Engineer: The target is an ArsR family transcriptional regulator from Murinocardiopsis flavida: MIFMLTSEQRLSAIHRLGRALADPTRCRLLLALLDGPGYPAQLADDLGLTRQNVSNHLACLRECGLVGTSARGRQVSYALVDDSLAHALNDLLRVVWGTAAEHVPPGETVPVAPS

The starting nanobody, numbered sequentially along its chain, is: QVQLVESGGGLVQAGGSLRLSCAASGRSIRDYRYGWFRQAQGKEREFVATISGRRDFPYYTNSVKGRFTISRDDATNTVYLQMNSLKPEDTAIYYCAAVNYKYVVFYDDPSSYHYWGQGTQVTVSS

Analyst: Every structure and binding effect discussed here is predicted, and none is measured.

Engineer: The starting binder has no reliable placement, so its contacts are unknown. Does Phe106Leu/Tyr107Thr/Tyr115Leu, in its CDR3 loop, strengthen its hold on the target?

Analyst: No, predicted binding gets weaker. Removing these aromatic rings leaves the placement uncertain, so contacts cannot explain why. The starting design remains our reference, the best so far.

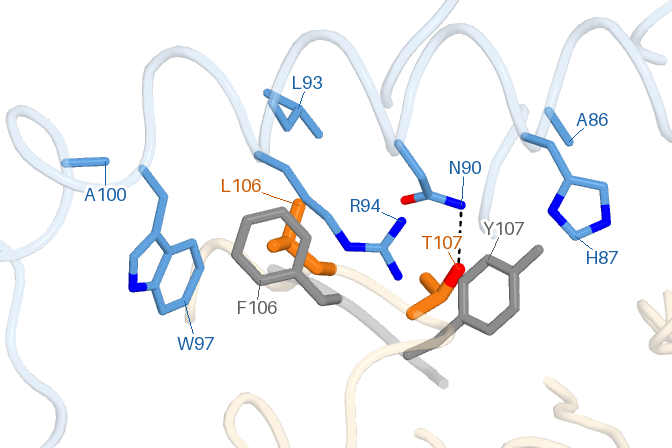
Phe106Leu/Tyr107Thr is shown with old side chains in gray, new ones in orange and target residues, including Asn90 and Leu93, in blue. The close-ups each come from a single predicted structure, whose polar contacts are dashed; some don't hold up in repeat predictions, and the text doesn't count them.

Engineer: Is binding preserved with Tyr59Phe/Tyr103Arg/Asp108Thr, spanning CDR2 and CDR3?

Analyst: No, it is predicted to drop. CDR2 loses a hydroxyl and CDR3 becomes more positive, but there is no dependable pose to interpret.

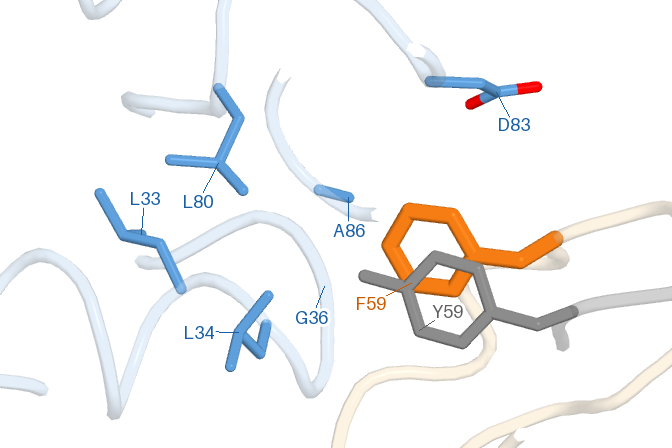
Tyr59Phe appears with target Leu34, Asp83 and Ala86.

Engineer: Does Arg33Met/Arg55Lys/Tyr103Leu/Pro110Tyr, across all three CDRs, weaken or strengthen the grip?

Analyst: It weakens the predicted grip. The binder still has no clear position, so the cause is unknown.

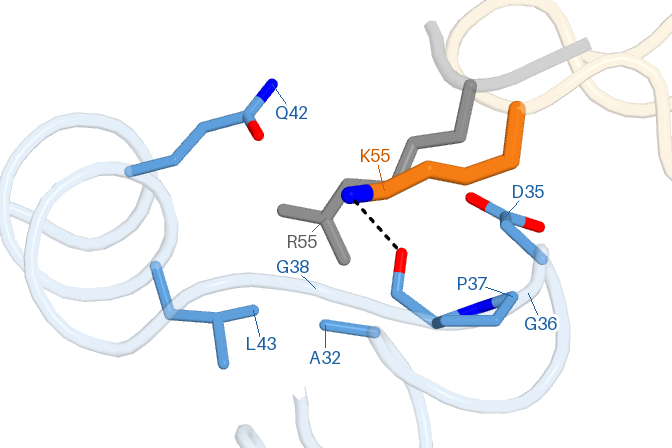
Arg55Lys appears with target Asp35, Gly36 and Pro37.

Engineer: Does Gly53Pro/Phe106Ile, in CDR2 and CDR3, bind less or more avidly than the reference?

Analyst: Far more avidly, by prediction, and it becomes the reference. A defined pose emerges, with binder Ile106 against target Leu93, Arg94 and Trp97, and binder Pro53 grazing target Asp35. Proline may stiffen CDR2 while branched isoleucine fits the helix surface, but their contributions cannot be separated.

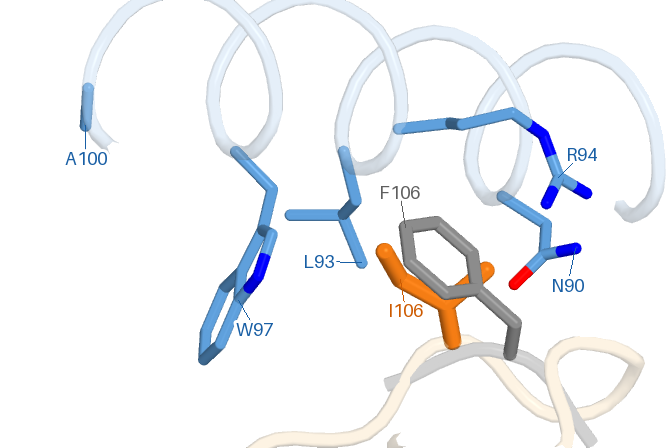
Phe106Ile appears with target Leu93, Arg94 and Trp97.

Engineer: Binder Tyr59 lies against target Leu34 and Ala86, hydrogen bonding to the Leu34 backbone. Does Tyr59Leu/Pro110Thr/Ser111Thr/Tyr113His, whose other positions make no lasting contact, strengthen the hold?

Analyst: No, modelled binding gets weaker. Binder Leu59 touches target Asp83 and Ala86 but leaves Leu34. Binder Tyr60 and Tyr107 gain hydrogen bonds without rescuing the result. Position 59 may prefer a ring, or the CDR3 substitutions may disturb that loop.

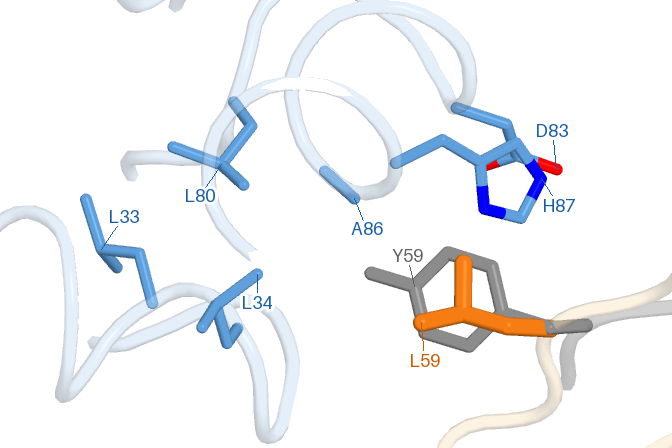
Tyr59Leu appears with target Leu34, Asp83 and Ala86.

Engineer: Binder Ser52, in CDR2, touches target Asp35 and bonds to its backbone. Is binding preserved with Ser52Ala/Tyr59Phe, which removes both residues' hydroxyls?

Analyst: No, predicted binding falls sharply, and the pose becomes uncertain. Those hydroxyls may together anchor this version of CDR2 to the target backbone.

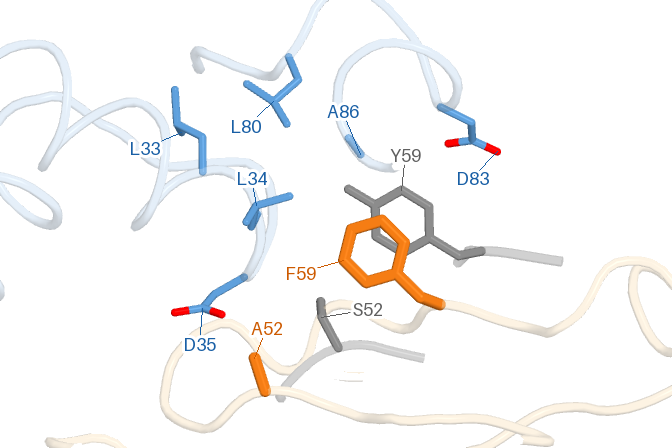
Ser52Ala/Tyr59Phe appears with target Leu34, Asp35 and Ala86.

Engineer: Like Ser52, binder Arg33 in CDR1 meets target Asp35, in its case through a salt bridge, while binder Ser111 has no steady partner. Does Arg33Lys/Ser52Asn/Ser111Phe weaken or strengthen the grip?

Analyst: It greatly weakens the computed grip. Binder Lys33 keeps the bridge, Asn52 hydrogen bonds to target Asp35, and Phe111 reaches target Pro106. However, the pose shifts and binder Phe57 leaves Asp35. Despite contacts gained elsewhere, the geometry around that aspartate may be poorer.

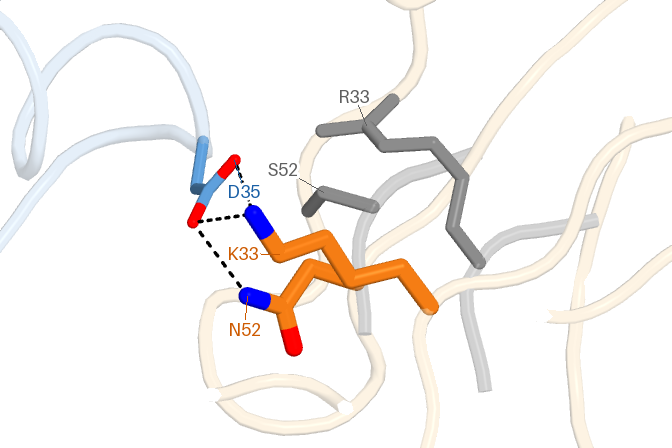
Arg33Lys/Ser52Asn appears with target Asp35.

Engineer: Binder Tyr107 hydrogen bonds to target His87 and, through its backbone, Asn90, while binder Tyr101 has no stable contact. Does Tyr59Phe/Tyr101Trp/Tyr107Trp bind less or more avidly?

Analyst: About equally, by prediction, so the reference stays. In a shifted pose, binder Trp107 covers target Leu34, Ala86, His87 and Asn90, while binder Trp101 brushes target Asp46 and binder Arg54 forms a salt bridge with it. These gains may offset the lost hydrogen bonds to target Leu34 and His87.

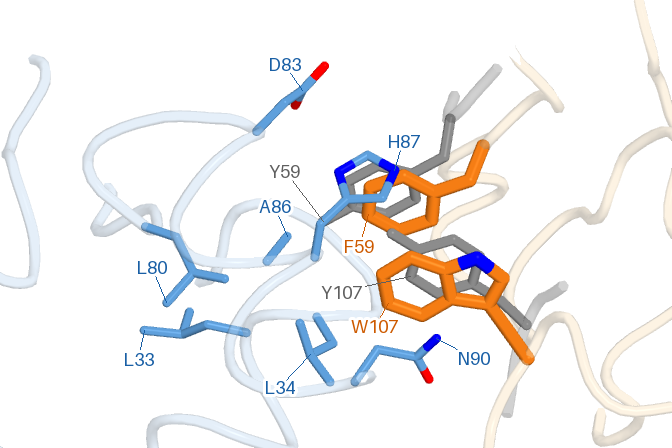
Tyr59Phe/Tyr107Trp appears with target Leu34, Ala86, His87 and Asn90.

Engineer: Binder Pro53 grazes target Asp35, and binder Phe57 lies along Asp35, Gly36 and Pro37. Binder Asp108 bonds to target Asn90 and pairs with Arg94, near the like-charged Asp91. Does Pro53Arg/Phe57Met/Asp108Thr strengthen the hold?

Analyst: No, predicted binding gets much weaker, with no trustworthy pose. Losing the proline's rigidity or the salt bridge could be responsible.

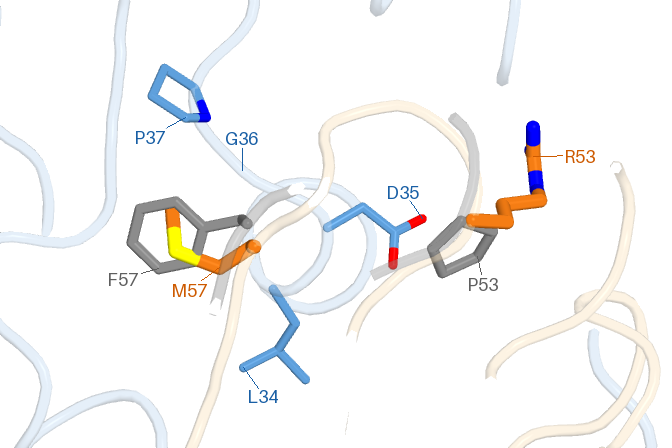
Pro53Arg/Phe57Met appears with target Asp35, Gly36 and Pro37.

Engineer: Is binding preserved with Ser52Ala/Tyr101Trp/Tyr103Ser/Tyr107Trp? Of these binder residues, only Ser52, at target Asp35, and Tyr107, at target His87 and Asn90, make steady contact.

Analyst: Preserved and improved in the prediction, making this the reference. Binder Ala52 rests on target Asp35, Trp101 on target Asp46, and Trp107 across target Leu34, Ala86, His87 and Asn90. Binder Arg54 pairs with target Asp46, and Val104 meets target Leu93. Both tryptophans also occur in the variant that ties, so the difference presumably involves Ala52, the noncontacting Ser103 or keeping Tyr59.

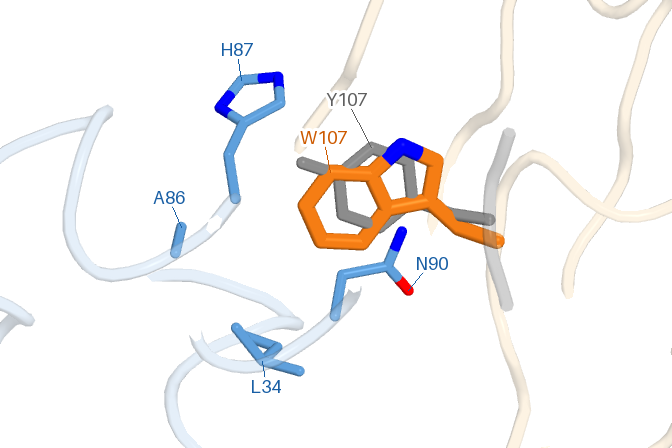
Tyr107Trp appears with target Leu34, Ala86, His87 and Asn90.

Engineer: Ala52Lys/Arg54Leu/Phe57Leu/Val104Ile alters the binder's contacts with target Asp35 through Pro37, Asp46 and Leu93. Does it weaken or strengthen the grip?

Analyst: It severely weakens the predicted grip, and the placement is unresolved. Lysine may crowd position 52, and leucine at 54 cannot form the salt bridge.

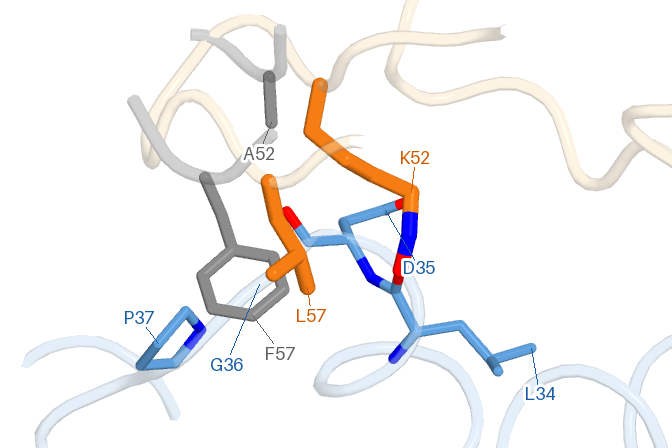
Ala52Lys/Phe57Leu appears with target Asp35, Gly36 and Pro37.

Engineer: Binder Arg55 hydrogen bonds to the target backbone at Ala32, Gly36 and Pro37. Does Arg54Phe/Arg55Phe/Phe57Leu/Trp107Met, which also replaces partners of target Asp46, Asp35 and His87, bind less or more avidly?

Analyst: Far less avidly in the model, with no settled pose. Phenylalanine supplies neither arginine's charge nor its hydrogen bonds, a plausible cause alongside the lost tryptophan surface.

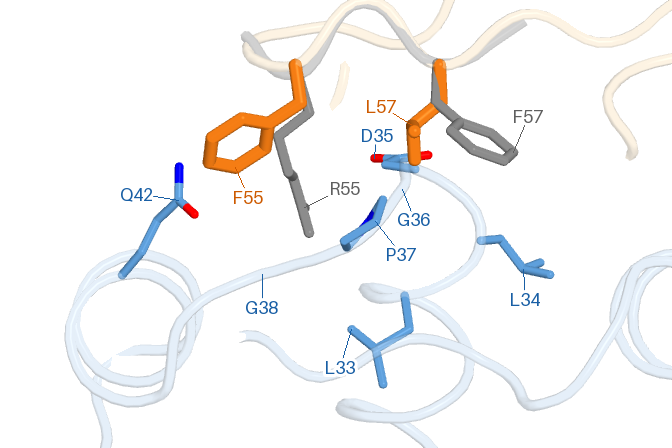
Arg55Phe/Phe57Leu is laid onto the reference pose, with target Asp35, Gly36 and Pro37.

Engineer: Binder Arg33 pairs with target Asp35, and binder Asp109 only skims target Arg94. Does Arg33Gly/Asp109Glu strengthen the hold?

Analyst: No, computed binding gets far weaker and the pose is unreliable. Losing the salt bridge seems the likelier cause, although glycine could also loosen CDR1, and neither substitution is tested alone.

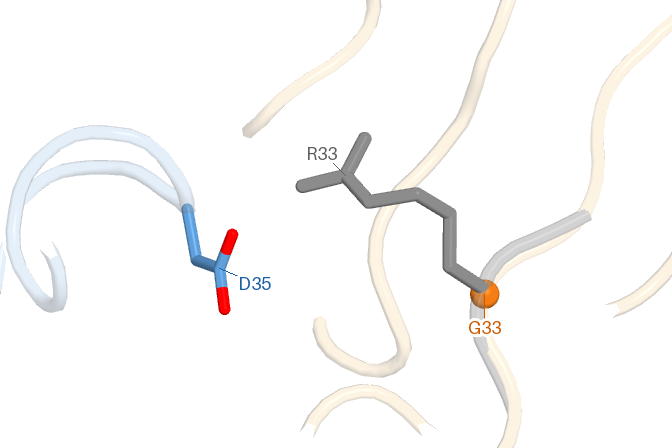
Arg33Gly is laid onto the reference pose, with target Asp35.

Engineer: Is binding preserved with Arg55Gly/Phe57Leu/Tyr59Asn/Ile106Leu? The old CDR2 residues engage the target around Leu34 through Pro37, while Ile106 meets target Leu93 and Arg94.

Analyst: No, it is predicted to fall steeply, leaving no clear placement. Stripping Arg55's hydrogen bonds while reshaping several packing side chains probably removes too much support.

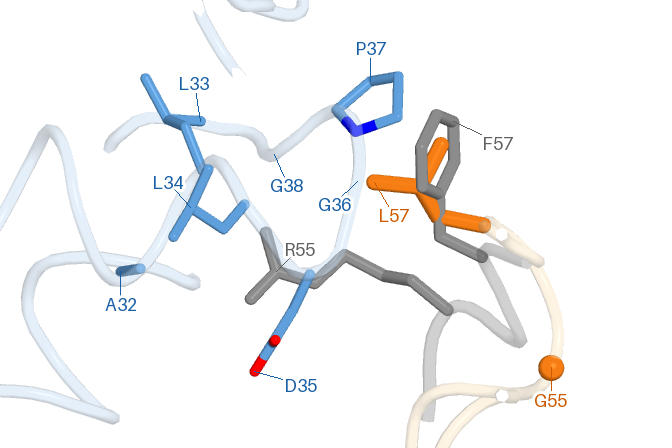
Arg55Gly/Phe57Leu is laid onto the reference pose, with target Ala32, Asp35 and Pro37.

Engineer: Binder Phe57 covers target Asp35 through Pro37, Pro58 lacks a steady partner, and Tyr59 bonds to target Leu34. Does Phe57Ala/Pro58Thr/Tyr59Phe weaken or strengthen the grip?

Analyst: It strengthens the predicted grip and becomes the reference. Binder Ala57 and Asp56 now form backbone-to-backbone hydrogen bonds with target Asp35, and binder Pro53 settles against it. Binder Phe59 keeps only target Ala86. Removing the bulky ring and neighboring proline may let the CDR2 backbone approach, which could explain why Ala52 and Phe59, unfavorable together earlier, are now tolerated.

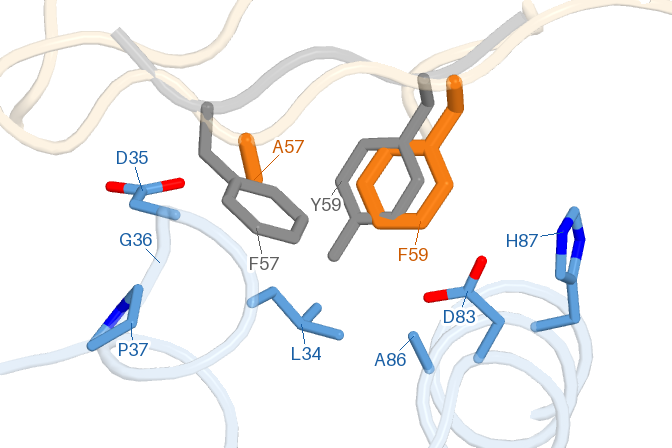
Phe57Ala/Tyr59Phe appears with target Leu34, Asp35 and Ala86.

Engineer: Binder Arg55 now also touches target Gln42 and pairs with Asp46, while binder Asp56 has that backbone bond. Does Arg55Phe/Asp56Asn bind less or more avidly?

Analyst: Much less avidly, by prediction. Binder Phe55 touches target Gly36 and Gln42 without the hydrogen bonds or salt bridge, and binder Asn56 hardly reaches target Asp35. Packing apparently cannot replace that polar network.

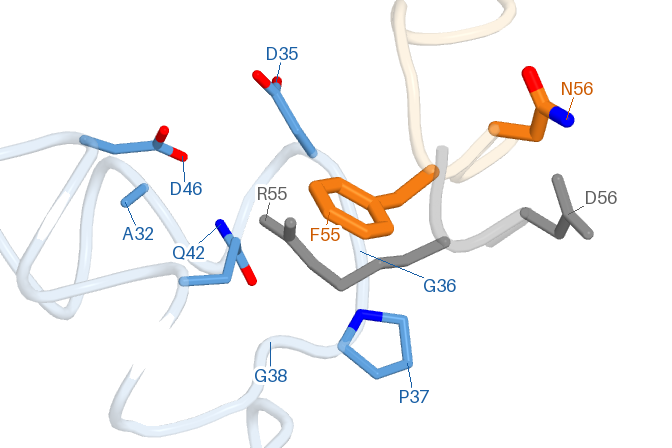
Arg55Phe/Asp56Asn appears with target Asp35, Gly36, Gln42 and Asp46.

Engineer: Binder Phe59 rests on target Ala86, and binder Asp108 engages target Asn90 and Arg94. Does Phe59Tyr/Asp108Glu strengthen the hold?

Analyst: No, predicted binding gets much weaker, although Tyr59 regains its bond to target Leu34. Glu108 keeps both partners but sits near target Asp91, and binder Arg55 leaves target Gln42. Charge repulsion may contribute, but Asp108 has the same neighbor in an earlier reference, so the contacts do not fully explain the drop.

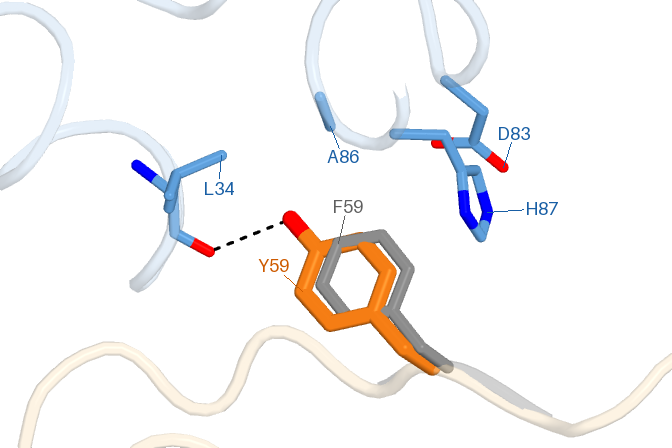
Phe59Tyr appears with target Leu34 and Ala86.

Engineer: Is binding preserved with Arg30Ser/Asn100Ser/Ser103Asp, at CDR1 and CDR3 positions without lasting target contact?

Analyst: Yes, predicted binding is essentially preserved, and the reference stays. The new residues make no steady contact either, which probably explains the tolerance.

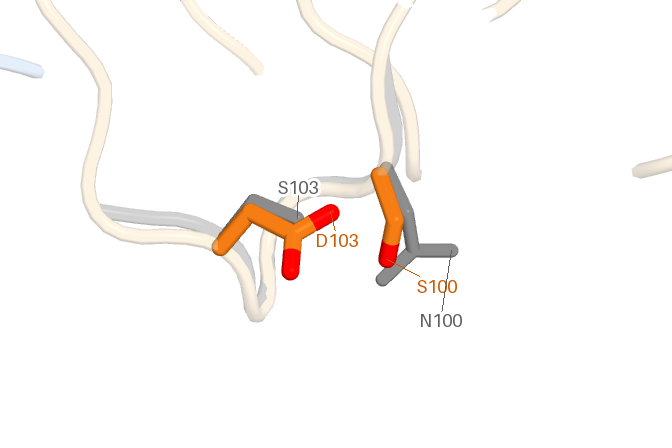
Asn100Ser/Ser103Asp appears with no target residue close enough to draw.

Engineer: Which design is best overall?

Analyst: The one carrying Ser52Ala/Gly53Pro/Phe57Ala/Pro58Thr/Tyr59Phe/Tyr101Trp/Tyr103Ser/Phe106Ile/Tyr107Trp, with a confidently modelled interface and far better predicted binding than the start: QVQLVESGGGLVQAGGSLRLSCAASGRSIRDYRYGWFRQAQGKEREFVATIAPRRDATFYTNSVKGRFTISRDDATNTVYLQMNSLKPEDTAIYYCAAVNWKSVVIWDDPSSYHYWGQGTQVTVSS

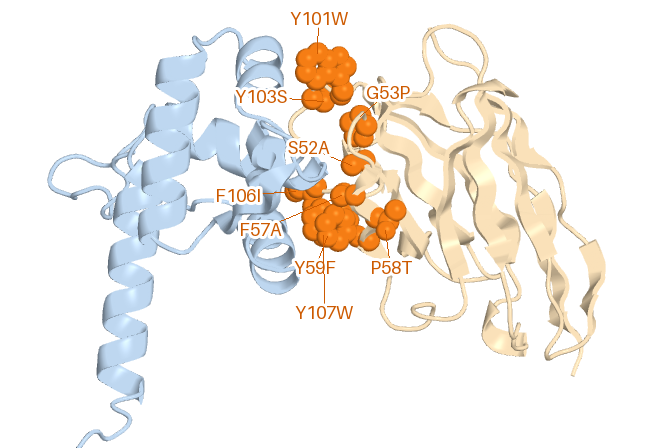
The whole final complex shows the target in pale blue, the binder in pale orange and side chains that differ from the start as orange spheres.

Engineer: What does this target want from a binder?

Analyst: The predictions favor two contact patches. At the acidic one, binder Arg33 pairs with target Asp35, and binder Arg54 and Arg55 pair with target Asp46, with Arg55 also bonding to the target backbone. Small alanines at binder positions 52 and 57, Pro53 and the CDR2 backbone fit around target Asp35, while binder Trp101 rests on target Asp46.

Along the target helix from Ala86 to Arg94, they favor the binder's aromatic Phe59 and Trp107, branched hydrophobic Val104 and Ile106, and short, acidic Asp108 facing target Asn90 and Arg94.

They argue against replacing those arginines, enlarging position 52 or changing Asp108, while binder positions 30, 100 and 103 appear tolerant. Because every variant combines substitutions, each preference remains an inference.